# Minibinder design review: Prophage PssSM-03

The target is Prophage PssSM-03, from Pseudomonadaceae.

Target sequence: MTAEFDIALFLRPVLKGAHATQQRHIRQAERMHEVIRERWGCATPWFWREKHVRWFLEHYLRCSAPVTIYYYELTAGLIRRRKAKVVVA

Starting binder sequence: MSPEKLIKEVMEEIKKEVGIEVEDGDQPPDLIELANKKTGRLLSLIYLKDRKRIYIPVLDKNDKILELKVVSENVSKEELLKKAREMVKVFKQ

The two are predicted to dock like this:
Amino acid sequence: MTAEFDIALFLRPVLKGAHATQQRHIRQAERMHEVIRERWGCATPWFWREKHVRWFLEHYLRCSAPVTIYYYELTAGLIRRRKAKVVVA
Amino acid sequence: MSPEKLIKEVMEEIKKEVGIEVEDGDQPPDLIELANKKTGRLLSLIYLKDRKRIYIPVLDKNDKILELKVVSENVSKEELLKKAREMVKVFKQ
């Protein structure tokens, strides 16, 4: 089986809070990864641009409850923070 | 009283009276969340300022909304506490 991208490992530097809360962020990020990959072909979140995240939140989730969208907005924020972390030697 | 302070105060009262093991979640000021360590269910109070509402969802371990109540941002502490107590029954299962 081809290795899948490890979303939990990707998010680890920015995950905080209770275990259940961290697991929710991981599951939501996994769902975002699956959906965006299927729609756009992005192999990992490193390839995501704002258009991909905005499409997911505004179009893919357009019929979802406001609280569901809010939770995904929090997860998207975590992903943005993770991607913005730059290791400079 | 701001809605952020209101949801915090109500959830502190809920936490004192809930009779199961719980875990605090990561809590930005507009979200207060408890986790049922046994079942993975989540009980939250969420203030959505743009909608002028406080949302009271219970989620299962797979993030499905099991039940949801919605109240005005102008809700009294007494009424919000009453609604949250009703949701505790679902949260504890």
């Amino acid at each position: 089986m081809t290795a899948e991208f490890d979303i939990a490992l990707f998010l680890r530097p920015v995950l905080k809070g209770a275990h259940a809360t961290q697991q929710r962020h991981i599951r939501q990020a996994e769902r975002m990864h699956e959906v965006i990959r299927e729609r756009w072909g992005c192999a990992t979140p490193w390839f995501w641009r704002e258009k991909h995240v905005r499409w997911f939140l505004e179009h893919y989730l357009r019929c979802s409850a406001p609280v569901t969208i809010y939770y995904y907005e929090l997860t998207a924020g975590l992903i943005r923070r993770r991607k913005a972390k730059v290791v400079v030697a | 009283m701001s809605p952020e302070k209101l949801i915090k105060e109500v959830m502190e009262e809920i936490k004192k009276e809930v009779g199961i093991e719980v875990e605090d979640g990561d809590q930005p000021p507009d979200l207060i969340e408890l986790a049922n360590k046994k079942t993975g269910r989540l009980l939250s109070l969420i203030y959505l300022k743009d909608r002028k509402r406080i949302y009271i969802p219970v989620l299962d371990k797979n993030d499905k909304i099991l039940e949801l109540k919605v109240v005005s941002e102008n809700v009294s502490k007494e009424e919000l506490l009453k609604k949250a107590r009703e949701m505790v029954k679902v949260f504890k299962q």

All structures and binding changes here come from computational modelling of the interface, and none is measured.

## The first strand and the central sheet

If E23T is introduced into the binder, predicted binding weakens. On the first strand, E23 rests against target A18 and hydrogen-bonds to the backbone of target H19. Threonine only grazes A18, so it is probably too short for this site.

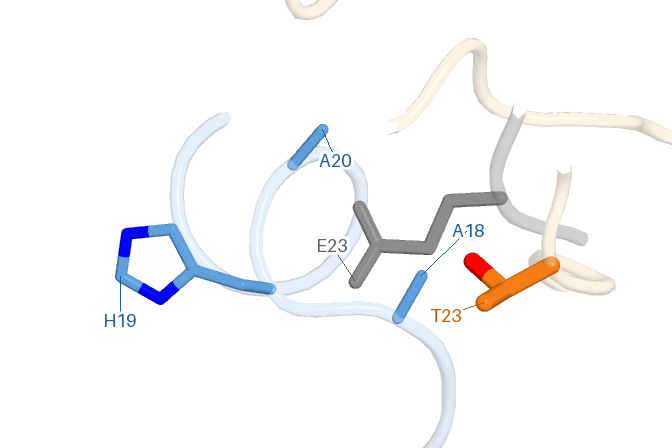
E23T near target A18, H19 and A20, with the old side chain gray, the new one orange and target residues blue. Dashes in these pictures mark polar contacts in a single prediction; only those that persist from model to model count as bonds in the text.

Variant G25V/D26P is predicted to be affinity-lowering. Valine settles against target T21, but proline only brushes target G17, and binder E23 loses its bond to target H19. Either mutation could distort the first strand by restricting its backbone.

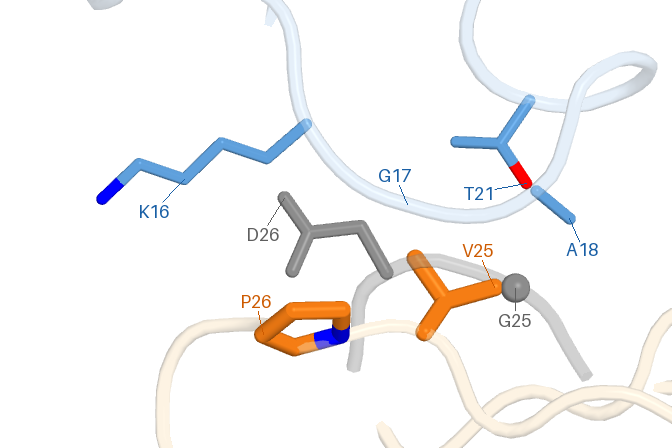
G25V and D26P beside target K16, G17, A18 and T21.

Predicted affinity for the I46T/D63R variant drops sharply, and no reliable bound arrangement emerges. In the current lead, I46 on the third strand lies against target V67, Y70 and Y71, while loop residue D63 forms a salt bridge with target R27. Threonine would thin the hydrophobic contact, and arginine would face like charges at target R24 and R27. Either could be responsible.

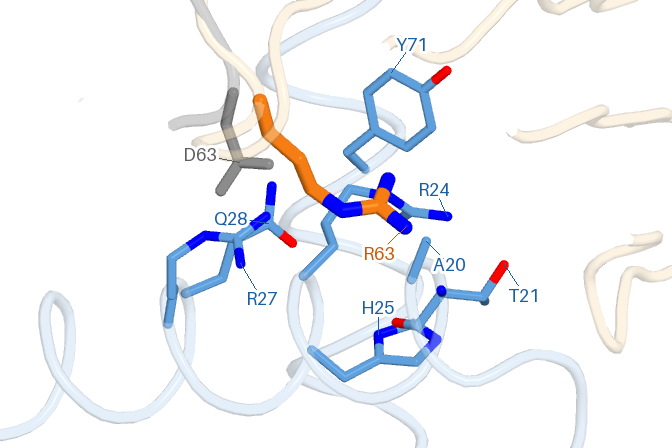
D63R laid onto the current lead's pose, near target R24, H25, R27 and Y71.

## Around target T21 and the neighbouring loop

With E33M in the binder, modelled binding stays about the same. On the second strand, E33 hydrogen-bonds to target T21 and pairs with target R24. Methionine trades these for nonpolar contact with target A20 and T21. Binder D63 loses its packing against R24, but binder Q27 bonds to that arginine, and binder P28 and L31 meet target L74 and Y71, respectively. The changes appear to cancel, and the lead keeps E33.

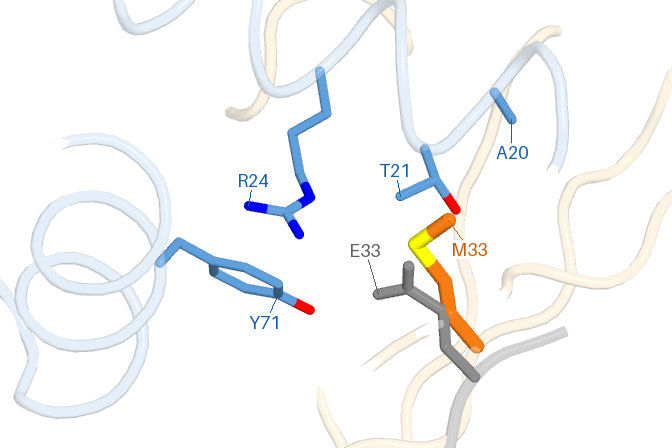
E33M with target A20, T21, R24 and Y71.

Variant E33D is computed to lower affinity. Aspartate keeps the salt bridge with target R24 but loses the bond to target T21, while binder L31 gains contact with target Y71. Since glutamate and methionine both reach T21, length seems to matter beyond charge alone.

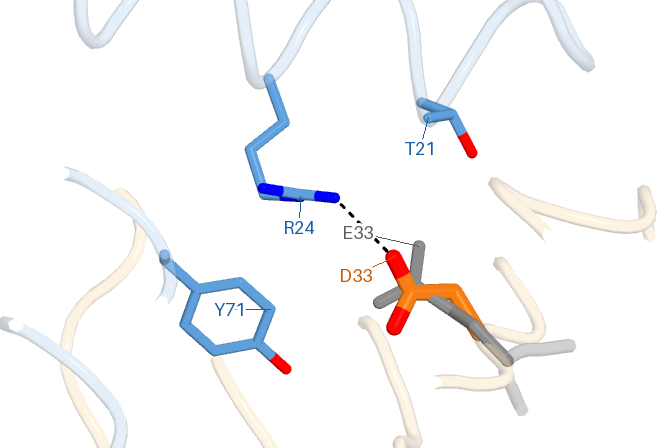
E33D with target T21, R24 and Y71.

Predicted affinity for the E23M variant goes down. Methionine leans on target H19, giving up glutamate's backbone bond there and its fit against target A18. Binder L31 again gains target Y71, without rescuing the design. Length alone apparently cannot replace glutamate here.

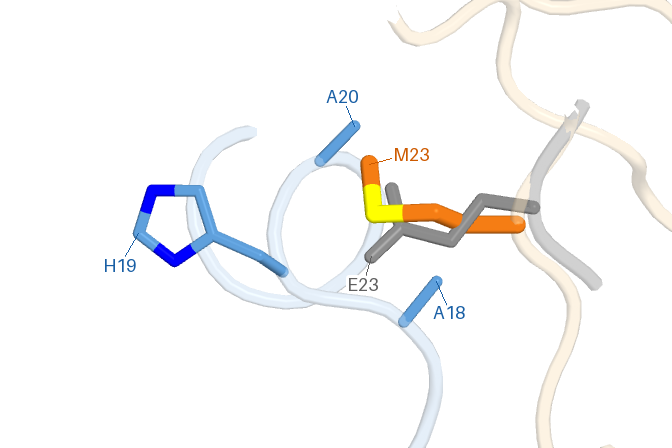
E23M beside target A18, H19 and A20.

If D26E and R51M are introduced together, binding is expected to stay about the same. The longer E26 forms a salt bridge with target K16, which aspartate hardly reaches. Meanwhile, loop residue 51 loosens its contact with target P66, and binder E23 loses its bond to target H19. Gain and loss may balance, and neither mutation is kept.

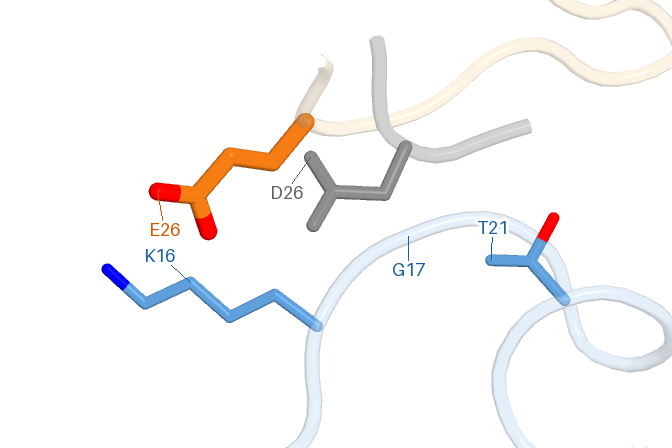
D26E near target K16, G17 and T21.

## The target helix from P66 to L74

Variant I65V is modelled as affinity-lowering. From a binder loop, I65 reaches target V67, whereas valine, one carbon smaller, holds no lasting contact. This hydrophobic contact seems to need the extra reach.

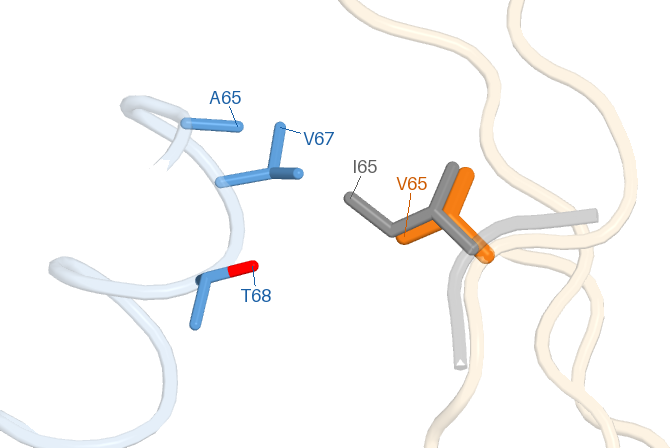
I65V with target A65, V67 and T68.

Predicted affinity for the R51M/I65V variant falls. Here methionine preserves arginine's contact with target P66, but V65 only skims target V67 and T68. Given its result alone, I65V is the likelier cause.

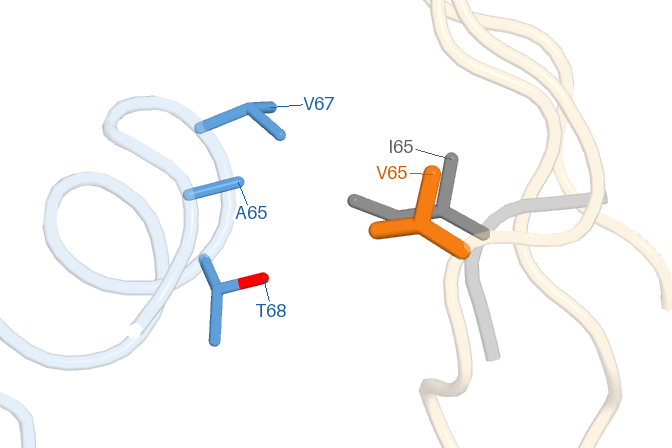
I65V in the paired design, near target A65, V67 and T68.

If D30V and E33K are introduced, predicted binding weakens greatly, and the binder cannot be placed with confidence. In the current lead, loop residue D30 lies against target Y70 and hydrogen-bonds to it, a bond valine's side chain cannot make. Lysine at 33 would turn attraction to target R24 into repulsion. Both are plausible causes, and this design cannot separate them.

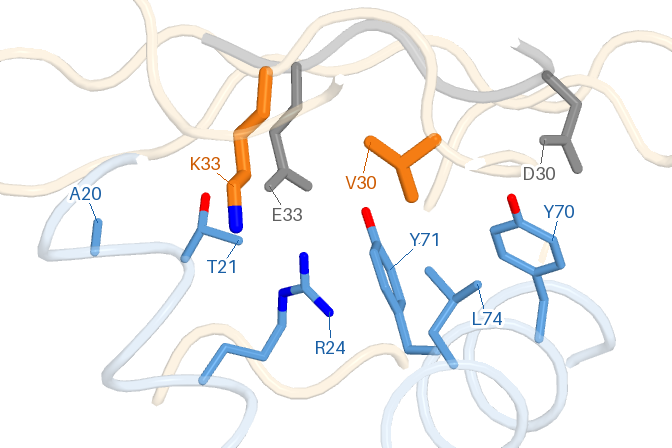
D30V and E33K laid onto the current lead's pose, near target T21, R24, Y70 and Y71.

Variant R53E/L68E is predicted to be strongly affinity-enhancing and replaces the starting design as the current lead. The contacts do not explain the gain. Position 53, on the fourth strand, has no stable target contact before or after. Position 68, on the fifth, goes from none to grazing target V67, and binder E23 loses its bond to target H19. Added negative charge may suit this arginine-rich target, but neither mutation can be credited alone.

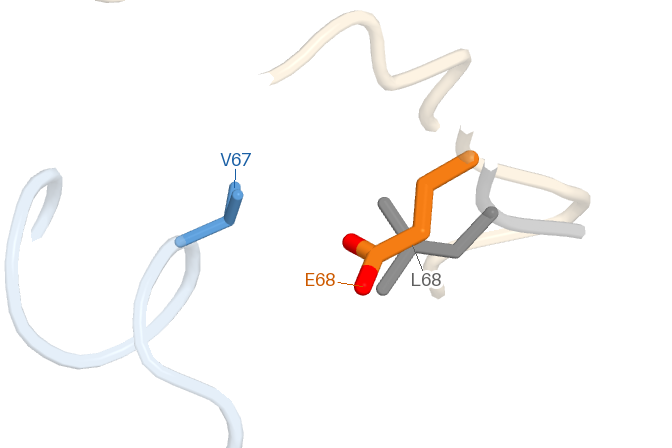
L68E near target V67.

Predicted affinity for the L31M variant of this lead goes up, and the mutation is carried forward. On the second strand, leucine engages target Y70, whereas methionine spans target Y70, Y71 and L74. Binder L48 also gains contact with target P66, while binder D26 loses its packing against target T21. The longer, flexible side chain probably fits this hydrophobic patch more fully.

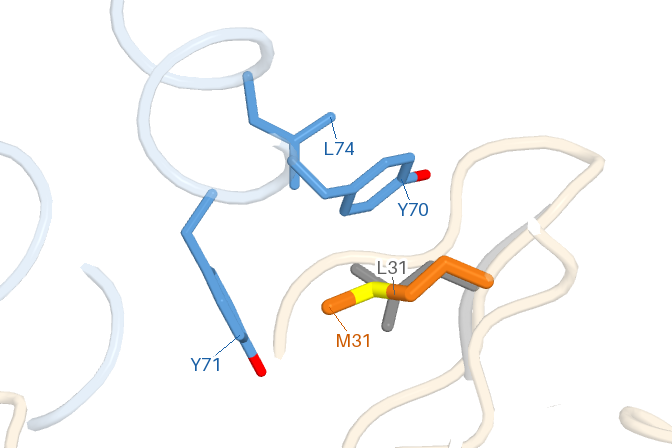
L31M with target Y70, Y71 and L74.

If G19K and L48E are added, modelled binding becomes much weaker. Loop position 19 makes no lasting target contact either way. On the third strand, L48 covers target P66 and Y70, but glutamate scarcely reaches P66. Binder D26, I46 and R51 also lose their packing against target L74, V67 and P66, respectively. A charge on this nonpolar surface is the likelier problem, although G19K is not tested separately.

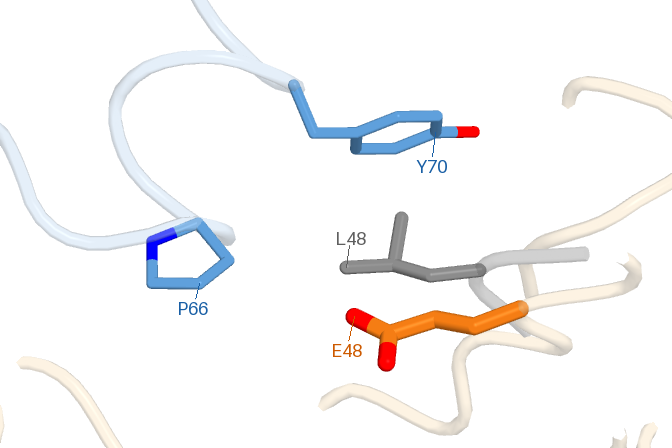
L48E beside target P66 and Y70.

## The rim of the interface

Variant G40V is computed to be affinity-lowering. On the third strand, valine makes firm contact with target A20, which glycine only brushes, so the contacts do not account for the decline. The binder's backbone may favor glycine here.

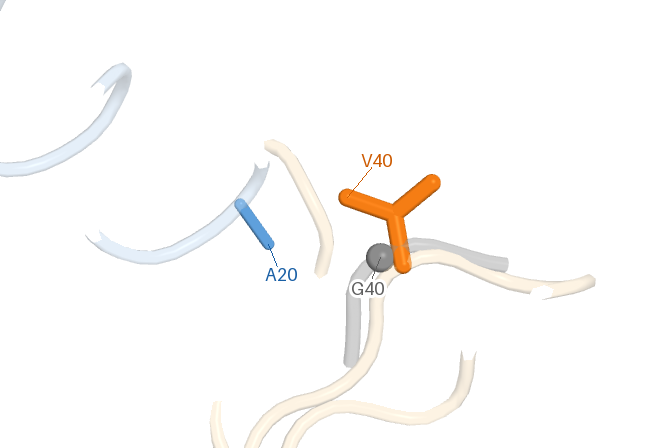
G40V next to target A20.

Predicted affinity for the P28R variant rises, and it becomes the current lead. On the first strand, proline makes only glancing contact with target Y70 and L74, while arginine lies against L74. No salt bridge appears, so the gain may come from the long aliphatic part of the side chain.

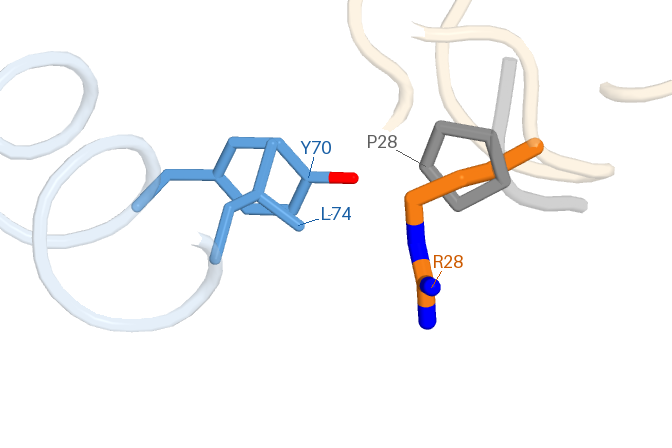
P28R near target Y70 and L74.

If D30V and D63E are introduced, binding is expected to weaken. Valine loses the hydrogen bond and most of the contact with target Y70. E63 lies along target R24 and R27 but lacks aspartate's salt bridge to R27. Binder D26 and P57 also slip from target L74 and V67, respectively. Either lost polar interaction could matter, and the lead keeps both aspartates.

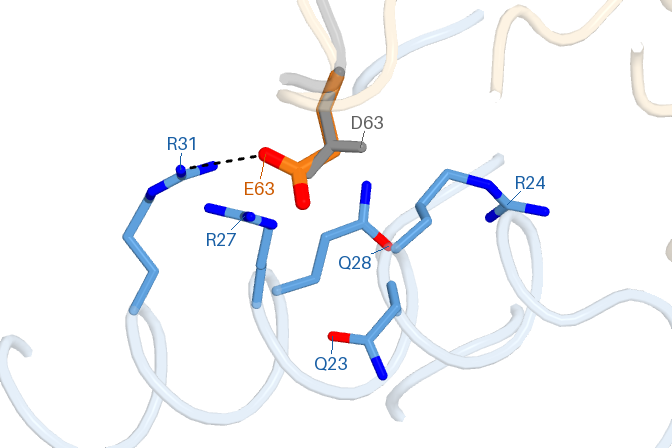
D63E among target Q23, R24, R27, Q28 and R31.

Variant D24N is predicted to be affinity-preserving and is not adopted. Both residues join the first strand to target A18 through a hydrogen bond between backbones, which probably explains why the side-chain swap matters little.

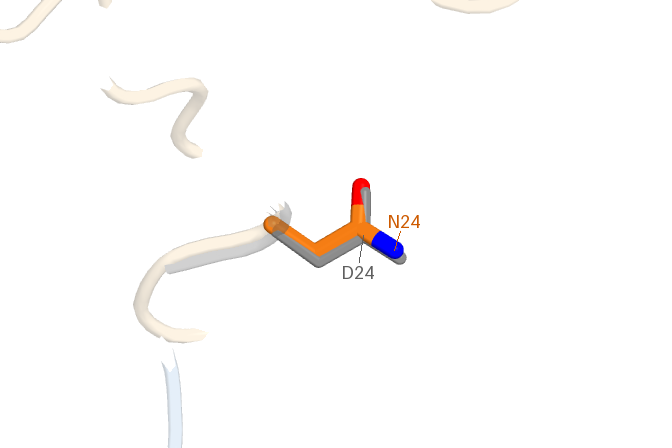
D24N, with no target residue close enough to be drawn.

## What this target wants from a binder

The best design carries P28R, L31M, R53E and L68E, and is predicted to bind far better than the start, with a confidently modelled interface.

Final binder sequence: MSPEKLIKEVMEEIKKEVGIEVEDGDQRPDMIELANKKTGRLLSLIYLKDRKEIYIPVLDKNDKILEEKVVSENVSKEELLKKAREMVKVFKQ

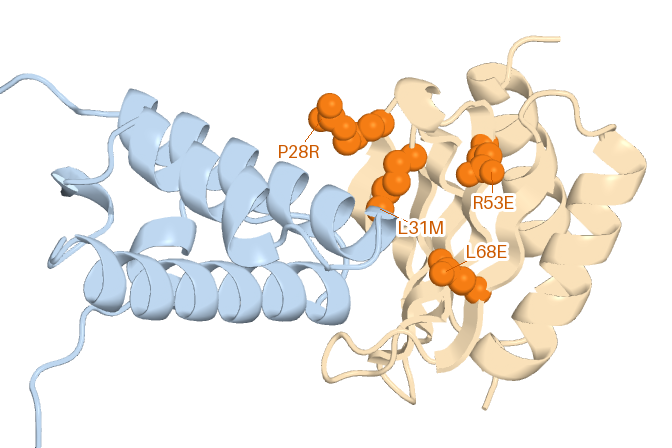
The whole final complex, with the target pale blue, the binder pale orange and side chains that differ from the start as orange spheres.

The predictions favor broad nonpolar coverage of target P66, V67, Y70, Y71 and L74. Binder M31, I46, L48 and I65 supply it, supported by Y55, P57, L59 and the long side chains of R28 and R51. Reach seems important, since methionine outperforms leucine at 31 and isoleucine outperforms valine at 65.

Around that patch, the favored design hydrogen-bonds to target Y70 and Y71 through binder D30 and S44. It meets target R24 with binder D26 and E33, and target R27 with binder D63. Position 33 appears to need enough length to reach target T21, with methionine tolerated. At target A18, the predictions favor keeping binder E23 and the backbone bond from position 24, while the bond to target H19 appears dispensable. Binder E53 and E68 are best kept as a pair, although their benefit is unexplained.

The predictions disfavor shortening binder positions 33 or 65, placing valine at 40, and combining valine at 25 with proline at 26. On the less certain evidence of paired mutations, they also argue against polar residues at 46 and 48, valine at 30, and positive charge at 33 or 63, opposite the target's arginines.